# Side-chain replacements in a minibinder to DNA polymerase IV

The target is the UmuC domain of DNA polymerase IV from Streptococcus suis.

Target sequence: IIHVDMDAFFAAIEVRDSPALKGKPVIIGADPRLSGGRGVVSTCNYEARAFGIHSAMSSKEAYERCPQAIFISGNYEKYQEVGRQVREIFHRYTDLVEPMSIDEAYLDVTENKLGISSAVKIAKLIQYDIWNELHLTASAGVSYNKFLAKIASDMEKPHGLTLILPEDAVGILASLPVEKFHGVG

Starting binder sequence: GEEERERKIRKLLRRFERAFEEAMEILRRMKKMGVPDPRALDKLYKQTEKDIIREFFRELRKIR

The two are predicted to dock like this:
């Protein structure tokens, strides 16, 4: 199983499409100055995350942490279209694609369209295709089930690739710094 | 010692692998039925994944 998770998806699309945003903290969510302090962060790019901003944080708190942040209300239809383009890339490698959300999917590549025996190689090819064709990055996790593939994809972000083999799973989990998984505790 | 800790971790892992698969199956059936709307369902998937993983690491911490 490969889990593919697009890096800061909504914000990355907006930065891709507006080069003037490159290097600037970008927040997808209602501008609290216009909403009367209401709203939450849908997602934000890594420049914004450096100020401690994260998904589900109130837009008001995000503004207080980074007044220079650029708020974009978002265009869900645009993000759905980019998501479809990403899934077309997945379908080059396998028909067994489970798109769990707009920016995440599980891929079963046990039987793949290209005769590639390595799931890690397929994950690398997918990351390359996404970057080359769409100018976006994704993090990937490879393991023998969905649960561990999801954990693996969270271990190195952005643009990471992590493999958890069956024989290594318990040892990795025994030594893993739990603080790396946001929202734990 | 270490073998017993590994057995506990393996047992915990199997339990959460099963629970995760069951939760994902429920959410998949909800998406097929068209309830709730797609944006709300996406949020529910993300929250469910996060909650299960968070609970797993809480339990894992007790063993380690």
């Amino acid at each position: 199983i490969i889990h593919v998770d697009m890096d800061a998806f909504f914000a990355a699309i907006e930065v891709r499409d507006s080069p003037a945003l490159k290097g600037k903290p970008v927040i997808i969510g209602a501008d609290p100055r216009l909403s009367g302090g209401r709203g939450v962060v849908s997602t934000c790019n890594y420049e914004a995350r450096a100020f401690g901003i994260h998904s589900a944080m109130s837009s008001k708190e995000a503004y207080e942490r980074c007044p220079q942040a650029i708020f974009i209300s978002g265009n869900y239809e645009k993000y759905q279209e980019v998501g479809r383009q990403v899934r077309e890339i997945f379908h080059r490698y396998t028909d067994l694609v489970e798109p769990m959300s707009i920016d995440e999917a599980y891929l079963d590549v046990t039987e793949n369209k290209l005769g590639i025996s390595s799931a890690v190689k397929i994950a690398k090819l997918i990351q390359y295709d996404i970057w080359n064709e769409l100018h976006l990055t994704a993090s990937a996790g490879v393991s023998y089930n969905k649960f561990l593939a999801k954990i693996a994809s969270d271990m190195e972000k952005p643009h990471g690739l992590t493999l958890i083999l069956p024989e290594d799973a318990v040892g990795i989990l025994a030594s893993l710094p739990v603080e790396k998984f946001h929202g734990v505790g | 010692g270490e073998e017993e800790r590994e057995r506990k971790i393996r047992k915990l892992l199997r339990r959460f692998e099963r629970a995760f698969e069951e939760a994902m199956e429920i959410l998949r059936r909800m998406k097929k039925m068209g309830v709730p709307d797609p944006r709300a369902l996406d949020k529910l998937y993300k929250q469910t994944e996060k909650d299960i993983i968070r609970e797993f690491f809480r339990e894992l911490r007790k063993i380690r």

All structures and outcomes described here are computed, and none draws on a binding measurement.

## 1. F20H and E49N

With F20H in the binder's first helix and E49N in its second, computed binding is essentially unchanged. His20 still lies against target Lys146 and Phe147 but no longer reaches Tyr106 or Lys150. Asn49 gives up the glutamate's salt bridge to target Lys150 and hydrogen bond to Tyr106, while removing a negative charge near Glu104. Binder Tyr45 gains hydrogen bonds to target His3 and Glu104, so gains and losses may cancel. The starting design remains the parent sequence.

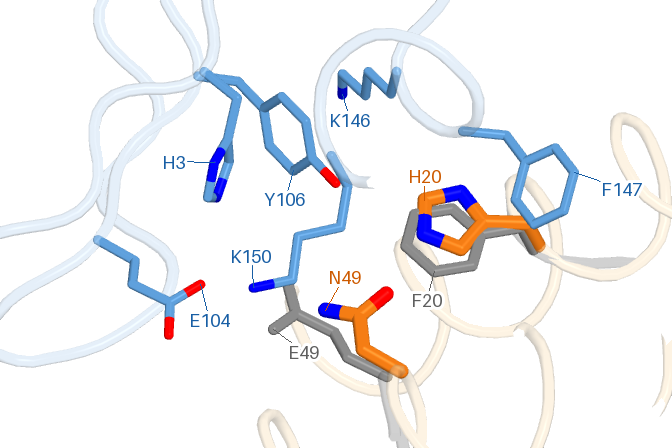
F20H and E49N near target Tyr106, Lys146, Phe147 and Lys150, with old side chains in gray, new ones in orange and target residues in blue. Here and below, any dashes link polar atoms that lie close in one sampled model; the discussion ignores those that don't recur across predictions.

## 2. D42T and E49K

This variant carries D42T and E49K, both in the second helix, and computed binding goes down. Thr42 stays against target Ser101 but lacks the aspartate's hydrogen bond to the Ile102 backbone. Lys49 forms a salt bridge with target Glu104 yet sits near the positive Lys150, trading one repulsion for another. Neither replacement is kept.

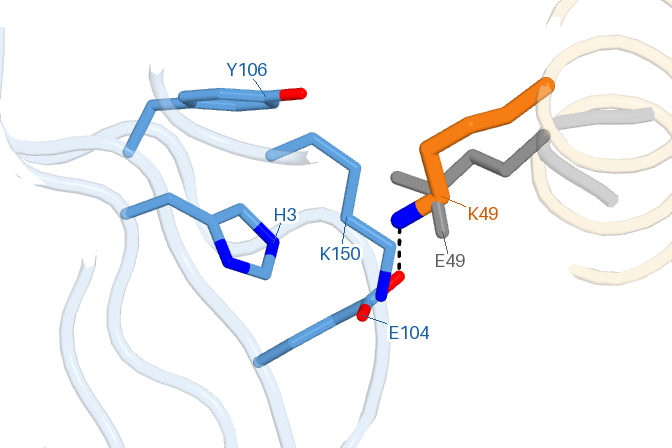
E49K with target His3, Glu104, Tyr106 and Lys150.

## 3. F57P and L60Y

F57P and L60Y, late in the second helix, send computed binding sharply down. In the parent sequence, Phe57 rests on target Ile151, Leu173, Leu176 and Phe181, and Leu60 on Leu173. The variant cannot be placed reliably on the target, so its contacts are unknown. Proline may disrupt the helix, and tyrosine may fit this nonpolar surface poorly. The pair is discarded.

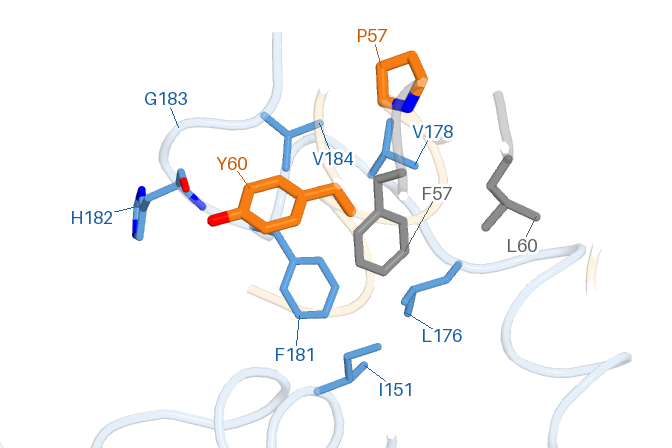
F57P and L60Y, laid onto the earlier design's pose, near target Ile151, Leu176, Val178 and Phe181.

## 4. F20Y and R28S

When the first helix takes F20Y and R28S, computed binding goes up. Tyr20 keeps a ring against target Lys146 and Phe147 and adds a hydrogen bond to Tyr106, which binder Glu49 ceases to bond. Ser28 touches target Met100, and the arginine's salt bridge to Glu98 disappears along with its unfavorable proximity to Lys146. Binder Tyr45 also gains a hydrogen bond to target Glu104. Either replacement could be responsible, and both enter the parent sequence.

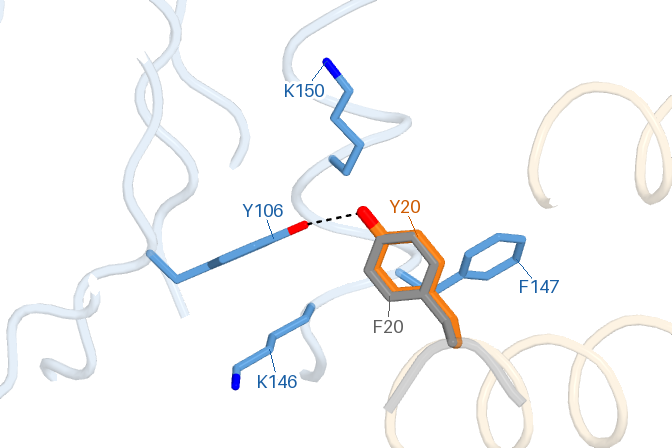
F20Y among target Tyr106, Lys146, Phe147 and Lys150.

## 5. K31L and Y45W

Computed binding goes down with K31L in the first helix and Y45W in the second. Lys31 lies along target Pro99 and Met100, whereas the shorter leucine makes no lasting contact. Trp45 retains target Met100 but loses the tyrosine's contact with Ser101 and its hydrogen bond to Glu104. Reach and a well-placed hydroxyl seem more useful here than added hydrophobicity. The parent sequence stands.

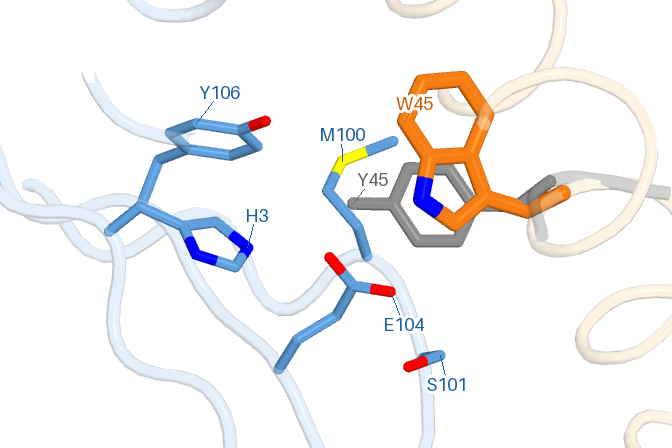
Y45W beside target Met100, Ser101 and Glu104.

## 6. F57M and R64Q

F57M in the second helix is paired with R64Q at the binder's C-terminus, and computed binding goes up. Met57 leaves target Leu173, keeps Ile151, Leu176 and Phe181, and extends to Val178 and Val184, perhaps because a flexible chain follows this surface better than a ring. Arg64 has no persistent contact in the parent sequence, but Gln64 hydrogen-bonds to the backbone of target Leu173, Ala174 and Leu176. Binder Arg58 also gains a bond to the target's Gly183 backbone. The variant becomes the parent sequence, though the share due to each replacement is unknown.

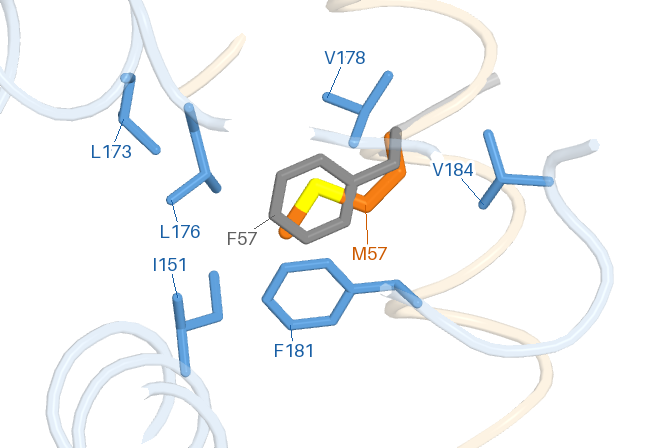
F57M with target Ile151, Leu173, Leu176, Val178, Phe181 and Val184.

## 7. E6Y and E49P

Combining E6Y, early in the first helix, with E49P leaves computed binding about level. Tyr6 extends the contact with target Val170 to Gly171 and Ala174. Pro49 only grazes target Met100, shedding both the attraction to Lys150 and the repulsion from Glu104. Binder Asp42 loses its hold on target Ser101 and Ile102, possibly because proline distorts the helix. These effects may offset one another, and neither replacement is adopted.

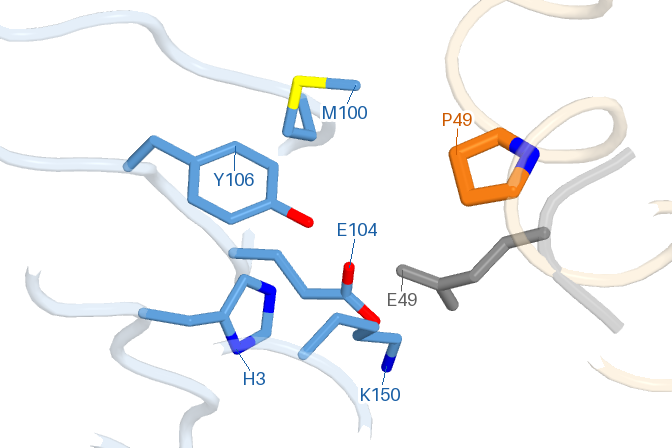
E49P near target Met100, Glu104, Tyr106 and Lys150.

## 8. K46N and Q64Y

With K46N in the second helix and Q64Y at the terminus, computed binding goes down steeply. Lys46 forms salt bridges with target Asp103 and Glu104, which the short, neutral asparagine cannot supply. Tyr64 still touches target Ala174 but makes none of the glutamine's backbone hydrogen bonds. Losing polar anchors at separate sites plausibly explains the size of the drop. The parent sequence is retained.

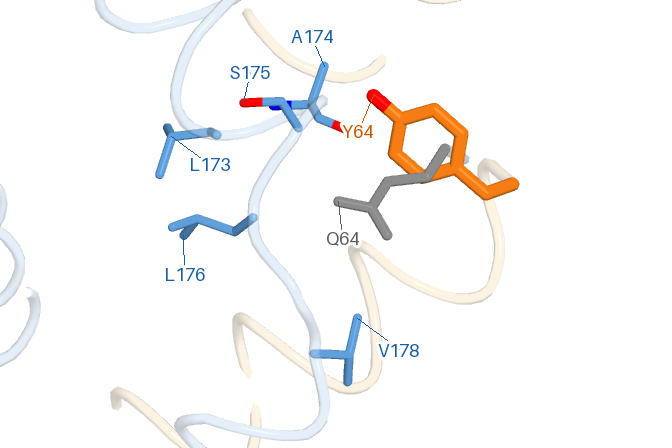
Q64Y alongside target Leu173, Ala174, Ser175 and Leu176.

## 9. E6L and Q64N

The replacements E6L and Q64N lower computed binding. Leu6 touches target Val170, just as glutamate does. Asn64 keeps the hydrogen bond to the target's Leu173 backbone but loses those to Ala174 and Leu176, suggesting that its amide is held on too short a chain. Nearby, binder Arg54 and Arg58 lose target Gly183. The variant is set aside.

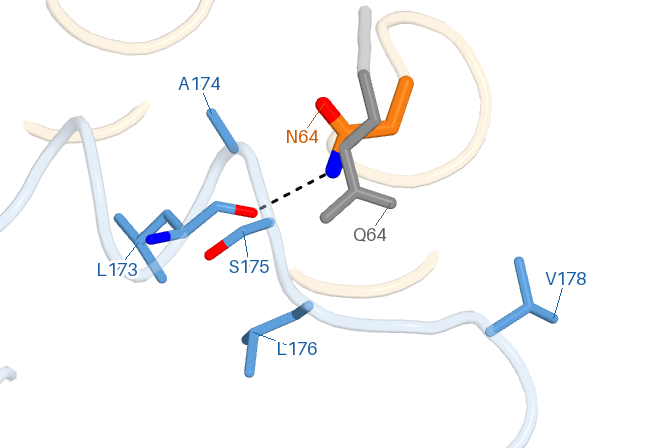
Q64N with target Leu173, Ala174 and Leu176.

## 10. K50H and M57I

For K50H and M57I, both in the second helix, computed binding goes down. His50 does not maintain the lysine's contact with target His182. Ile57 holds target Val178 and Phe181 but misses Ile151, Leu176 and Val184, and the binder again loses Gly183. A shorter, β-branched side chain appears to cover this patch less well than methionine. Neither replacement carries forward.

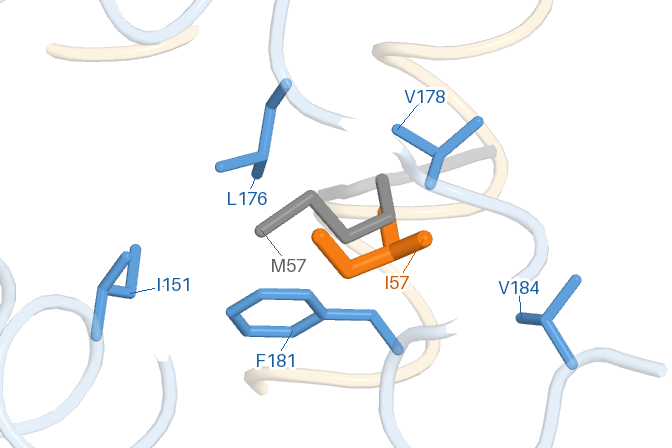
M57I facing target Ile151, Leu176, Val178, Phe181 and Val184.

## 11. I9M and Y20W

Introducing I9M and Y20W into the first helix brings computed binding down. Met9 keeps target Val170 and Ala174 but loses Leu173. Trp20 has the same partners as tyrosine, including the hydrogen bond to target Tyr106, so its own contacts do not explain the decline. Binder Phe56 and Met57 both lose target Ile151, which could reflect a shift in how the helices sit. The parent sequence is unchanged.

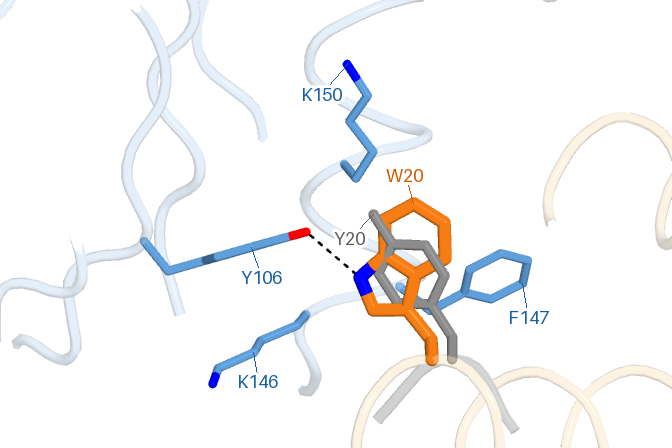
Y20W among target Tyr106, Lys146, Phe147 and Lys150.

## 12. K8R and E49S

K8R in the first helix and E49S in the second make computed binding go up. Neither lysine nor arginine at position 8 steadily contacts the target. Ser49 just brushes target Lys150, giving up the salt bridge but removing the like charge near Glu104. Relief of that repulsion may help, although the variants with neutral asparagine or proline here, each with another replacement, show no gain. The contacts therefore leave the cause unsettled. Both replacements join the parent sequence.

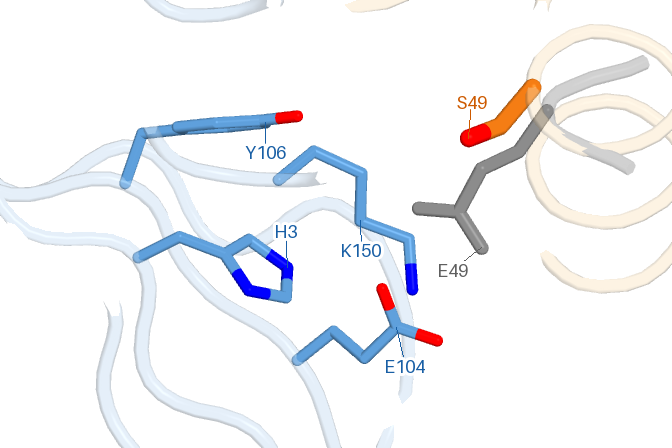
E49S with target His3, Glu104, Tyr106 and Lys150.

## 13. K31R and T48V

Computed binding holds roughly steady with K31R in the first helix and T48V in the second. Arg31 stays against target Pro99 and adds hydrogen bonds to the Pro99 and Met100 backbone, while position 48 has no stable contact as either residue. Farther away, binder Arg61 loses its hydrogen bond to the target's Val184 backbone, perhaps offsetting the new bonds. The pair is not carried forward.

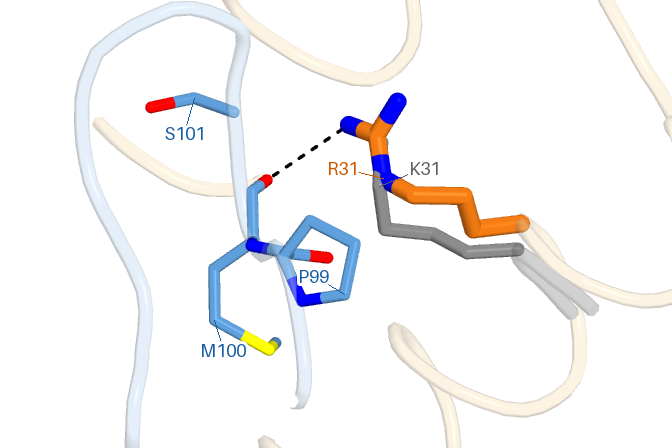
K31R next to target Pro99, Met100 and Ser101.

## 14. L13Q and K46R

Under L13Q, in the first helix, and K46R, computed binding goes down. Leu13 sits on target Phe147, Leu148 and Leu173, and the polar glutamine keeps only Leu173 of these. It gains a hydrogen bond to target Tyr144, but binder Glu17 loses its own to that residue. Arg46 pairs with target Asp103 and no longer with Glu104, so charge alone does not reproduce the lysine's fit. The parent sequence stays in place.

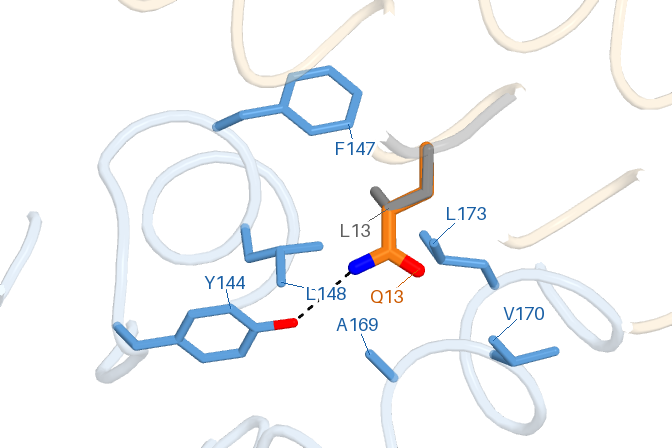
L13Q near target Tyr144, Phe147, Leu148 and Leu173.

## 15. I9L and E17K

A variant with I9L and E17K in the first helix sees computed binding go down by a large margin. Leu9, like methionine earlier, loses target Leu173. Lys17 still lies against target Asn145 and Phe147 but lacks the glutamate's hydrogen bonds to Tyr144 and Asn145, probably because its amine cannot serve as an acceptor. Binder Met57 and Leu60 also come away from target Val178. Both replacements are dropped.

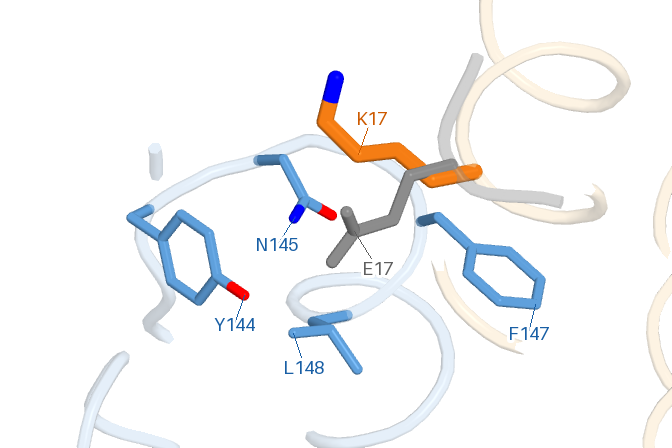
E17K beside target Tyr144, Asn145 and Phe147.

## 16. Y20K and L60Y

Y20K together with L60Y takes computed binding far down. The replacements remove the ring that lies on target Lys146, Phe147 and Lys150, and the leucine that touches Leu173 and Val178. No dependable binding arrangement emerges, so explanations are tentative. Lys20 could be repelled by the target's lysines, and L60Y also occurs in the other variant that cannot be placed, though it is never tried alone. The parent sequence is kept.

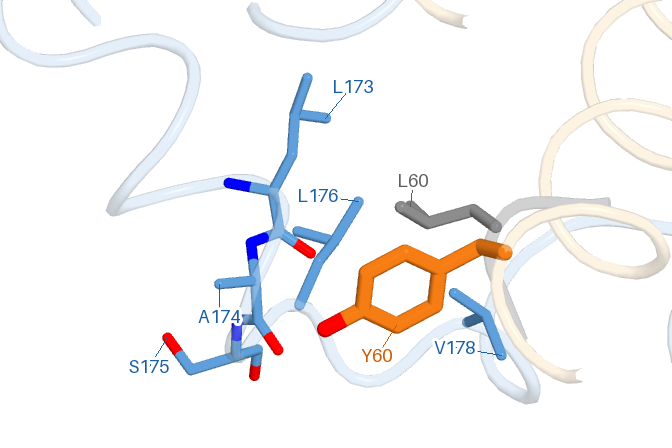
L60Y, laid onto the earlier design's pose, with target Leu173, Ala174, Leu176 and Val178.

## 17. L13V and R61W

With L13V in the first helix and R61W late in the second, computed binding goes down. Val13 reaches target Leu173 but not Phe147 or Leu148, suggesting that nonpolar character is insufficient without length. Trp61 makes only glancing contact with target Val178 and loses the arginine's hydrogen bond to the Val184 backbone. Neither replacement is retained.

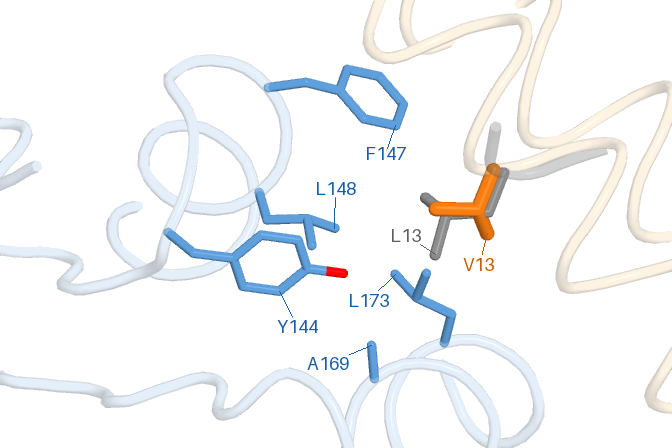
L13V with target Phe147, Leu148 and Leu173.

## What the predictions favor

The best design is variant 12, which carries K8R, F20Y, R28S, E49S, F57M and R64Q. Its computed binding is far above that of the starting design, and its interface is modelled with confidence.

Final binder sequence: GEEERERRIRKLLRRFERAYEEAMEILSRMKKMGVPDPRALDKLYKQTSKDIIREFMRELRKIQ

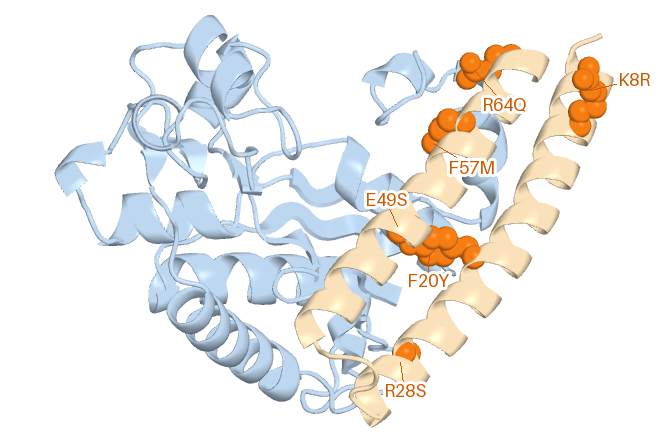
The final complex, with the target in pale blue, the binder in pale orange and side chains that differ from the start as orange spheres.

Because replacements come in pairs, preferences at single positions are inferences. The predictions favor closely fitted nonpolar side chains over the target surface running from Phe147, Leu148 and Ile151 to Val170, Leu173, Val178 and Phe181. Binder Ile9, Leu13, Phe56, Leu60 and the flexible Met57 cover it, with Tyr20 providing a ring and a hydroxyl beside target Tyr106.

Around this core, the predictions favor polar groups with the right reach. Binder Glu17 bonds to target Tyr144 and Asn145, Asp42 to the Ile102 backbone and Tyr45 to Glu104, while Lys46 pairs with Asp103 and Glu104. Binder Arg58, Arg61 and Gln64 engage exposed target backbone between Leu173 and Val184. A small, neutral serine suits binder position 49, between opposite target charges, and a long lysine or arginine suits position 31.

The predictions argue against shortening binder residues 13, 46, 57 or 64, placing lysine at 17, 20 or 49, and introducing proline at 57. They also disfavor larger rings at 20 and 45 and new rings at 60, 61 and 64.